Mutating a nanobody against a Dubosiella head-tail connector protein

The target was a head-tail connector protein from Dubosiella, possibly a single domain of it: MTPDEKYLDLLKSDLQRSGRNDQDEYLQELIEAAKEEIKGYGVKYTDSSDYTSVLVSYASFLFRSRAEMNYDRTMPRHLDRRIKQMIWKQVRDDE

The starting nanobody, numbered sequentially rather than by an antibody scheme: DVQLVESGGGSVQAGGSLRLSCAASGRVFDFAVLAWFRQAPGKEREFVVAIFQRPGSISYADSVKGRFTISVDNAKDTVYLQMNSLKPEDTAVYYCAAVRPIPDSDDVKFYWGLGTQVTVSS

Co-folded model of the target and the binder:
């Protein structure tokens, strides 16, 4: 299973849409948008469970924001905190 | 390639203040994160403060909240750390750090200065 196939499956599970395929292209688009947003915060891509969890959570946030037609919705505090924690770990470990 | 150069360190008595500068040889606007770390003798390097330029938030270590303030001058490409109410426990080498996303890549690049010494006497 490729990382992108894994992300799609996990995102569907998080959105309670497992077994549905009618939105796959849209969900993949959200995954790609989430990758770019997270990189813009300064998070390096890794094939880790920490990165996967943050990516799926961010993509789910994007999905729910658009589904509620609330494009001004701010990121949940727990997700913001997790992103910052990942950045700290990456900066500390780069030393 | 960007270089970070810290200055403004020195010796002060407890309760005193110092202002550190970190001059970048490139545009600080291009960094996603601008941060200060410090390392005391015999201890591991520890986080002090950072600016996350997107969404533009600041995060301080608990030990420095209310005493230290980070700021950025984009025109001078310089990051500052104002340190007030200094304590002997703040004695350390202070390092400027930055993170830049690499265009068309999944990667980011990390930059570190060489550090500036801060010594706080009782």
């Amino acid at each position: 299973m490729t990382p992108d196939e894994k992300y799609l499956d996990l995102l569907k599970s998080d959105l309670q849409r497992s077994g549905r395929n009618d939105q796959d292209e849209y969900l993949q688009e959200l995954i790609e948008a989430a990758k770019e947003e997270i990189k813009g915060y300064g998070v390096k891509y890794t094939d880790s469970s920490d990165y996967t969890s943050v990516l799926v959570s961010y993509a789910s946030f994007l999905f729910r924001s658009r589904a509620e037609m609330n494009y001004d919705r701010t990121m949940p505090r727990h997700l913001d905190r997790r992103i910052k924690q990942m950045i700290w770990k990456q900066v500390r470990d780069d030393e | 390639d960007v270089q970070l150069v810290e200055s403004g360190g020195g010796s002060v008595q407890a309760g005193g203040s110092l202002r550190l500068s970190c001059a970048a040889s490139g545009r600080v606007f291009d960094f996603a994160v601008l941060a200060w770390f410090r390392q005391a003798p015999g201890k591991e390097r520890e986080f002090v403060v950072a600016i996350f330029q997107r969404p533009g938030s600041i995060s301080y270590a608990d030990s420095v909240k209310g005493r230290f303030t980070i700021s950025v001058d984009n025109a001078k490409d310089t990051v500052y750390l104002q340190m007030n109410s200094l304590k002997p426990e703040d004695t350390a080498v202070y390092y400027c750090a930055a993170v830049r996303p690499i265009p068309d890549s999944d990667d980011v690049k990390f930059y570190w200065g060489l550090g500036t010494q801060v010594t706080v006497s009782s």

All structures and outcomes here were computed, and none was tested in the lab.

The first candidate was F110K, in CDR3, where Phe110 packed against the target's Gln90, Val91 and Asp94. It was predicted to weaken binding relative to the starting design. No reliable pose emerged, but a charged lysine may be a poor cover for the nonpolar Val91.

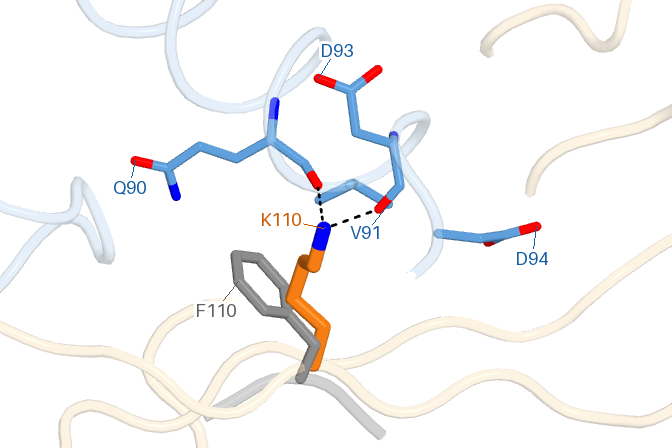
F110K near the target's Gln90, Val91 and Asp94, with the old side chain gray, the new one orange and target residues blue. Throughout, dashed lines are the polar contacts of just the one model drawn; the text goes by what most predictions agree on, which may be fewer bonds.

Next came A32N with I102V. In CDR1, Ala32 grazed the target's Gly40, Tyr41 and Gly42, while Ile102 in CDR3 made a backbone hydrogen bond to its Lys39. Computed binding went down. The pose was uncertain, and this pair alone could not show which mutation mattered.

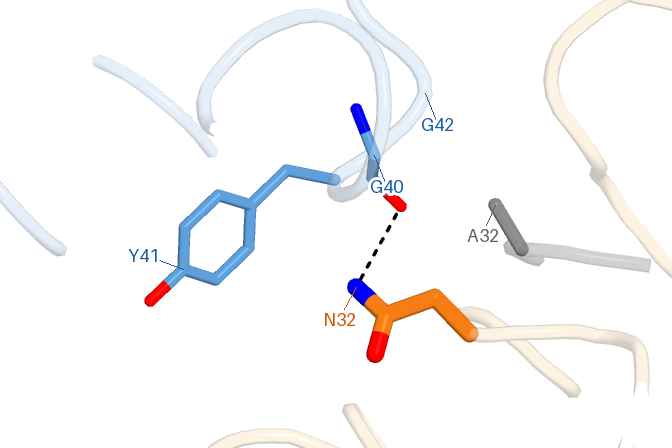
A32N beside the target's Gly40, Tyr41 and Gly42.

S57H and F110L replaced a CDR2 serine that hydrogen-bonded to the target's Lys84, and the phenylalanine on its Val91. This candidate was expected to be a weaker binder. It could not be placed with confidence, and either mutation might have been responsible.

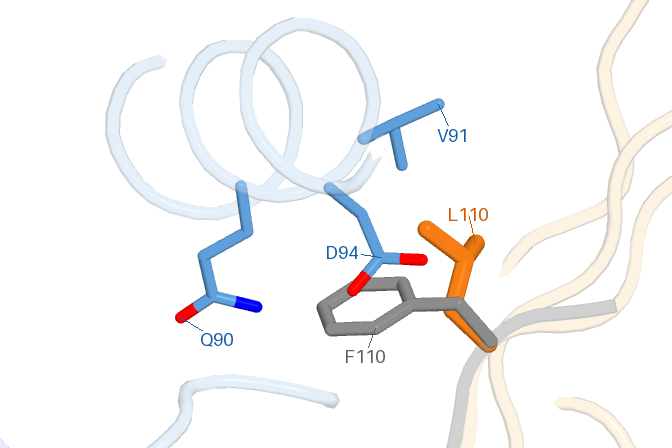
F110L with the target's Gln90, Val91 and Asp94.

F52I was paired with D107Q. Phe52 in CDR2 lay against the target's Lys84, Ile87 and Trp88, and Asp107 in CDR3 formed a salt bridge with its Lys44. The pair was predicted to destabilize the complex. With no dependable pose, the loss of an aromatic ring and the loss of a charge were both plausible causes.

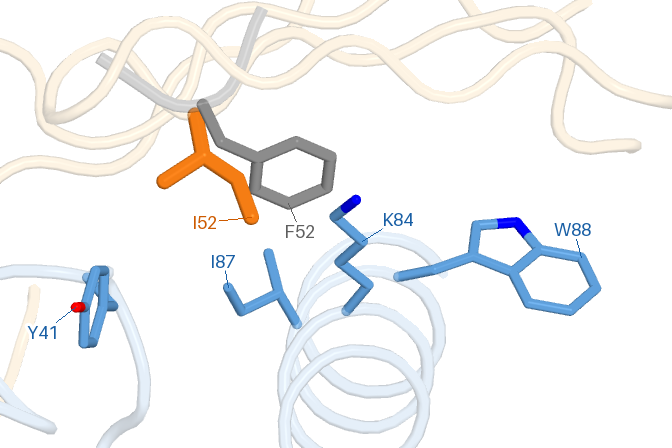
F52I among the target's Tyr41, Lys84, Ile87 and Trp88.

A32F and D107G changed the alanine near the target's Gly40 to Gly42 and the aspartate paired with its Lys44. Computed binding fell sharply, and the pose was unresolved. Phenylalanine may have crowded the target backbone, while glycine may have loosened CDR3.

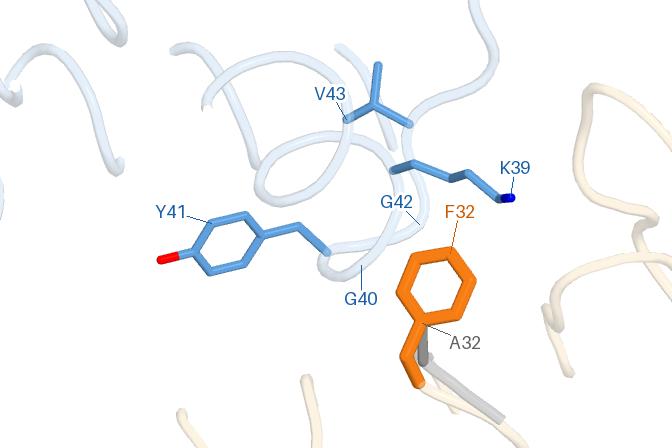
A32F laid onto the earlier design's pose, beside target residues Lys39 to Val43.

S57A and S105A removed two hydroxyls. Ser57 hydrogen-bonded to the target's Lys84, and Ser105 in CDR3 had a backbone hydrogen bond with its Lys39. The change was expected to reduce affinity. Lost polar interactions might account for that, though no trustworthy pose was available to check.

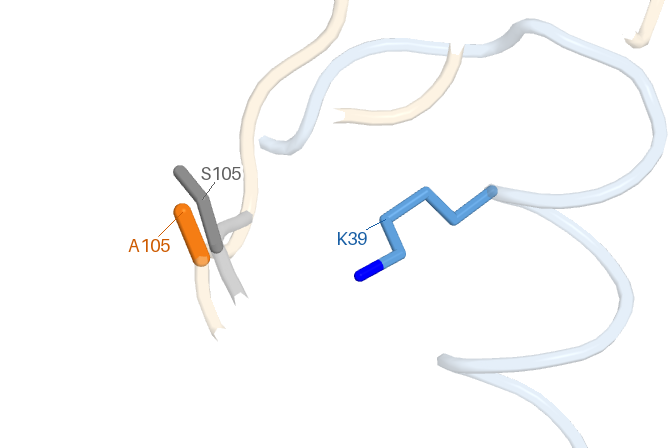
S105A next to the target's Lys39.

V99I and D107Y altered the CDR3 valine resting on the target's Gly42 and the aspartate bridging to its Lys44. Binding was predicted to weaken. The binding mode was unclear, so extra bulk at either site was only a possible explanation. The starting design remained the current lead.

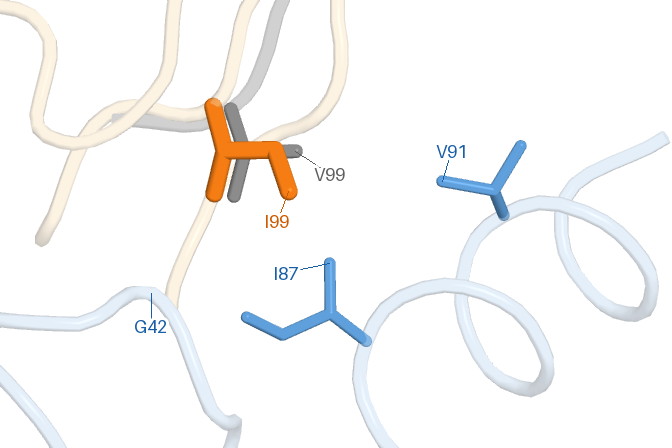
V99I near the target's Gly42, Ile87 and Val91.

I102V was then tried alone, at the residue with a backbone hydrogen bond to the target's Lys39. It was predicted to strengthen binding greatly and became the current lead. Val102 kept that bond, and the binder's Phe110 and framework Trp112 gained packing on the target's Lys44 and Glu95, respectively. Meanwhile, the binder's Asp106 lost its backbone hydrogen bond with the target's Tyr45, and Asp107 stopped packing on Lys44. These contacts did not readily explain so large a gain, though the loop may have settled differently. The result also implicated A32N in the earlier pair.

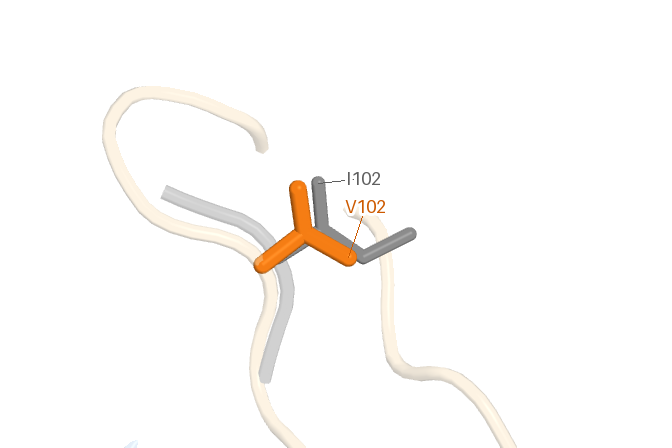
I102V, with no target residue close enough to be drawn.

V108Q and F110N targeted neighbors in CDR3. Val108 packed on the target's Gly42 and Lys44, and Phe110 on its Lys44, Gln90, Val91 and Asp94. This was expected to be a much weaker binder than the current lead. No convincing pose appeared, possibly because polar amides had replaced nonpolar packing surface.

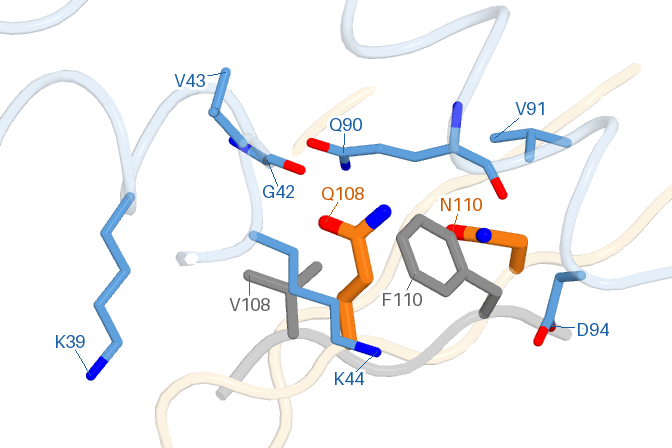
V108Q and F110N with the target's Gly42, Lys44, Val91 and Asp94.

S57R and F110W enlarged Ser57, which now only brushed the target's Lys84, and the ring over its Val91. They were predicted to destabilize the complex severely. The pose was too uncertain to interpret, but arginine could repel Lys84, and tryptophan could be too bulky.

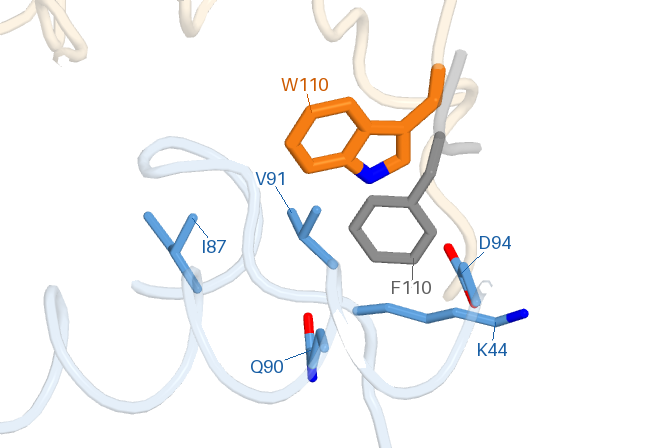
F110W near the target's Lys44, Gln90, Val91 and Asp94.

S57T revisited the serine at the edge of the target's Lys84. Computed binding was essentially unchanged, so the current lead stayed. Threonine touched Lys84 just as lightly, suggesting that its extra methyl added little.

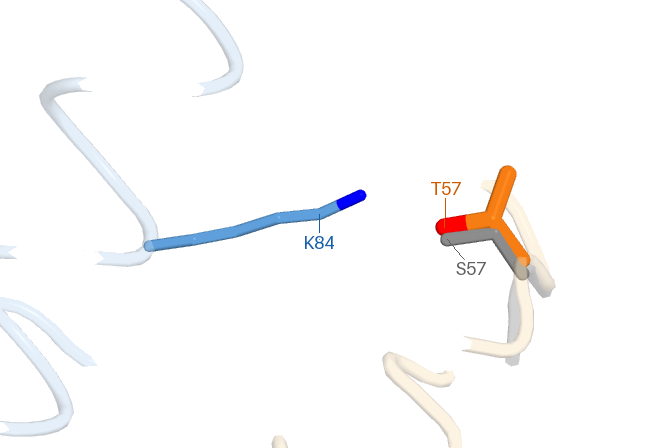
S57T beside the target's Lys84.

F52L changed only the ring lying on the target's Lys84, Ile87 and Trp88. It was expected to reduce affinity steeply, and the nanobody had no well-defined placement. Leucine is also hydrophobic, so this site probably needed the broad, flat face of a ring.

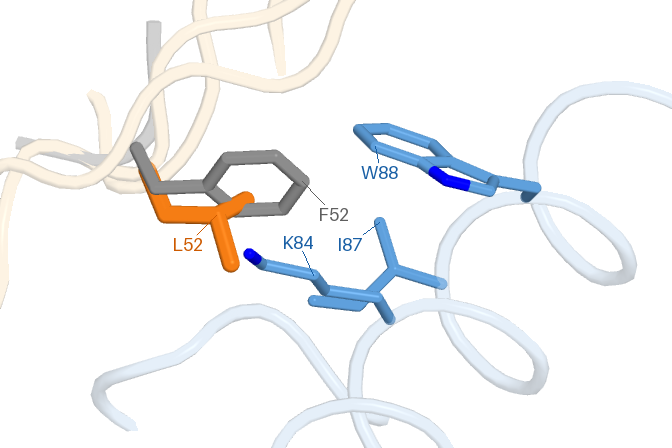
F52L with the target's Lys84, Ile87 and Trp88.

F52Y added a hydroxyl to that same ring. It was predicted to stabilize the complex and joined I102V in the current lead. Tyr52 packed on the target's Lys84 and Trp88 and hydrogen-bonded to Trp88, although packing on Ile87 was not seen at this stage. Keeping the ring while adding a polar contact likely explained the gain.

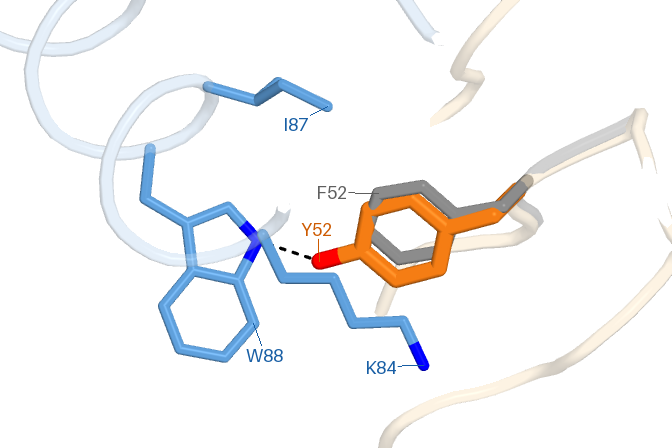
F52Y with the target's Lys84, Ile87 and Trp88.

A32R came with D106N. Ala32 now packed on the target's Tyr41, and Asp106 in CDR3 on its Tyr45. Computed binding dropped a long way, with no credible pose. Every larger residue tried at binder position 32 appeared in a poorer candidate, hinting at limited room, though none was tested alone.

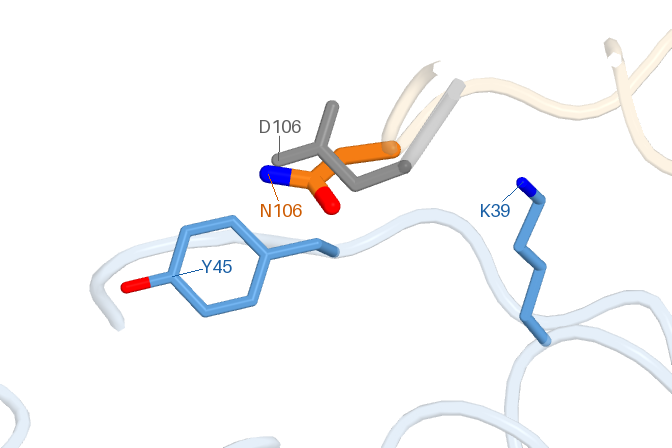
D106N near the target's Lys39 and Tyr45.

P101F replaced the CDR3 proline packed against the target's Lys39 and Gly40. It was predicted to weaken binding drastically. The pose was not reliable, but proline's rigidity may have shaped the loop, and phenylalanine may not have fitted.

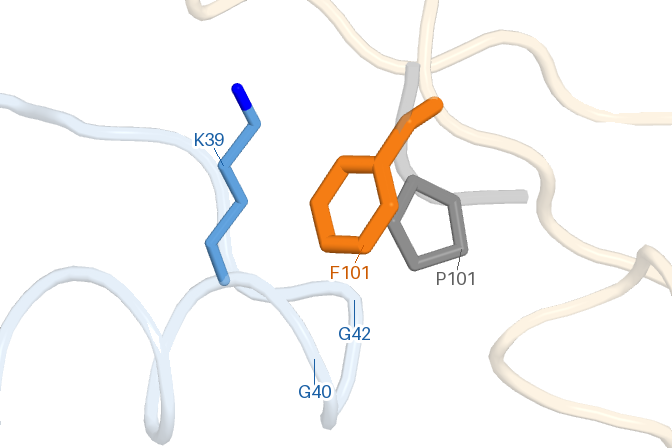
P101F beside the target's Lys39, Gly40 and Gly42.

D106L and F110V changed the aspartate on the target's Tyr45 and the phenylalanine spanning its Lys44, Gln90, Val91 and Asp94. The pair was expected to enhance affinity, and both entered the current lead. Leu106 packed on the target's Lys35, Glu36 and Tyr45 and restored the backbone-to-backbone hydrogen bond with Tyr45. Val110 retained Val91 and Asp94, while the binder's Val108 gained the target's Val43. Pro101 lost its packing on Gly40, and Asp107 its salt bridge with Lys44. Leucine plausibly suited the tyrosine ring and the nonpolar stems of the charged residues, but neither mutation was isolated.

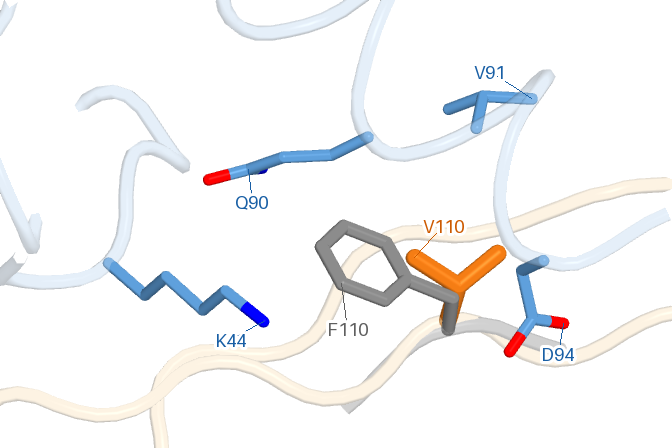
F110V with the target's Lys44, Gln90, Val91 and Asp94.

S57G and L106M altered the serine skimming the target's Lys84 and the leucine on its Lys35, Glu36 and Tyr45. Computed binding went down. Gly57 made no lasting contact, and Met106 kept Lys35, Tyr45 and the backbone bond but traded Glu36 for Lys39. The binder's Pro55 gained packing on the target's Tyr41. Added flexibility at either mutated site may have been the cost.

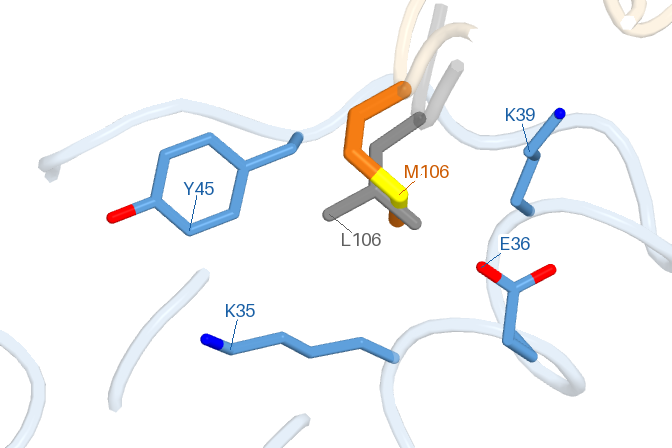
L106M among the target's Lys35, Glu36, Lys39 and Tyr45.

V102N changed the valine with a backbone hydrogen bond to the target's Lys39. Predicted affinity stayed about level, and the mutation was not kept. Asn102 preserved the bond, and the binder's framework Phe37 gained packing on the target's Trp88. A bond made through backbone may tolerate different side chains, although that left the gain from I102V unexplained.

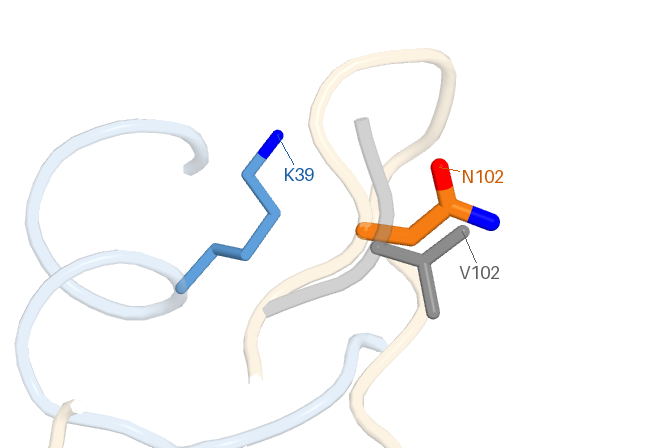
V102N near the target's Lys39.

S105F and D107G replaced the serine with a backbone hydrogen bond to the target's Lys39 and an aspartate now only grazing its Lys39 and Lys44. This was expected to be a far weaker binder. Phe105 lost the bond and only brushed the target's Tyr45, while Gly107 stayed in faint contact with both lysines. The binder's Ser57 regained its hydrogen bond to Lys84. Losing the Lys39 bond may have hurt, as may a floppier loop.

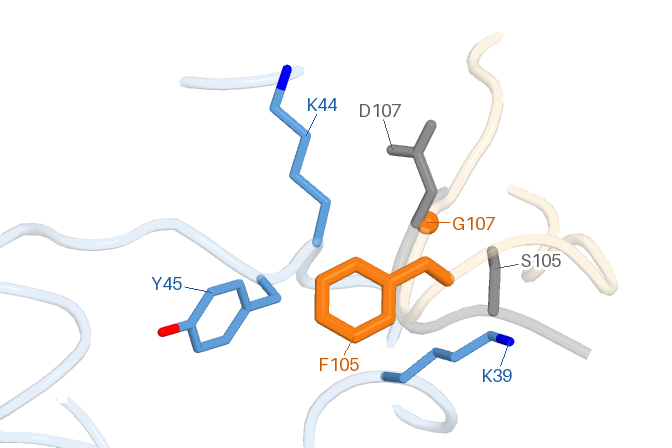
S105F and D107G with the target's Lys39, Lys44 and Tyr45.

The best design carried F52Y, I102V, D106L and F110V. It was predicted to bind far more strongly than the start, with a confidently modelled interface: DVQLVESGGGSVQAGGSLRLSCAASGRVFDFAVLAWFRQAPGKEREFVVAIYQRPGSISYADSVKGRFTISVDNAKDTVYLQMNSLKPEDTAVYYCAAVRPVPDSLDVKVYWGLGTQVTVSS

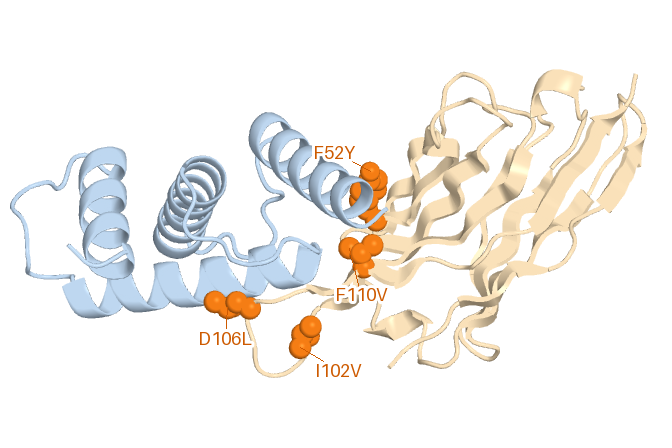
The final complex, with the target pale blue, the binder pale orange and side chains that differ from the start as orange spheres.

The predictions favor a binder that covers two areas of this target. On the helix running from the target's Lys84 to Asp94, they favor an aromatic at binder position 52, preferably tyrosine, which in the final model packed on Lys84, Ile87 and Trp88 and hydrogen-bonded to Trp88. The binder's Val33, Phe37, Val110 and Trp112 supplied nonpolar cover for Ile87 and Val91, with Trp112 also hydrogen-bonding to Asp94.

Along the target's Lys35 to Tyr45, the predictions favor backbone hydrogen bonds from binder positions 102, 105 and 106, with valine or asparagine at 102, serine at 105 and leucine at 106, the last tested alongside Val110. The binder's compact Ala32, Val99, Pro101 and Val108 lay against this stretch, and its Arg54 formed a salt bridge with the target's Glu37. The salt bridge to Lys44 appeared dispensable.

The clearest changes to avoid, by these predictions, are leucine at binder position 52, phenylalanine at 101 and lysine at 110. Larger residues at 32, bulk at 105 and polar amides at 108 and 110 also look unfavorable, though that evidence came only from paired mutations.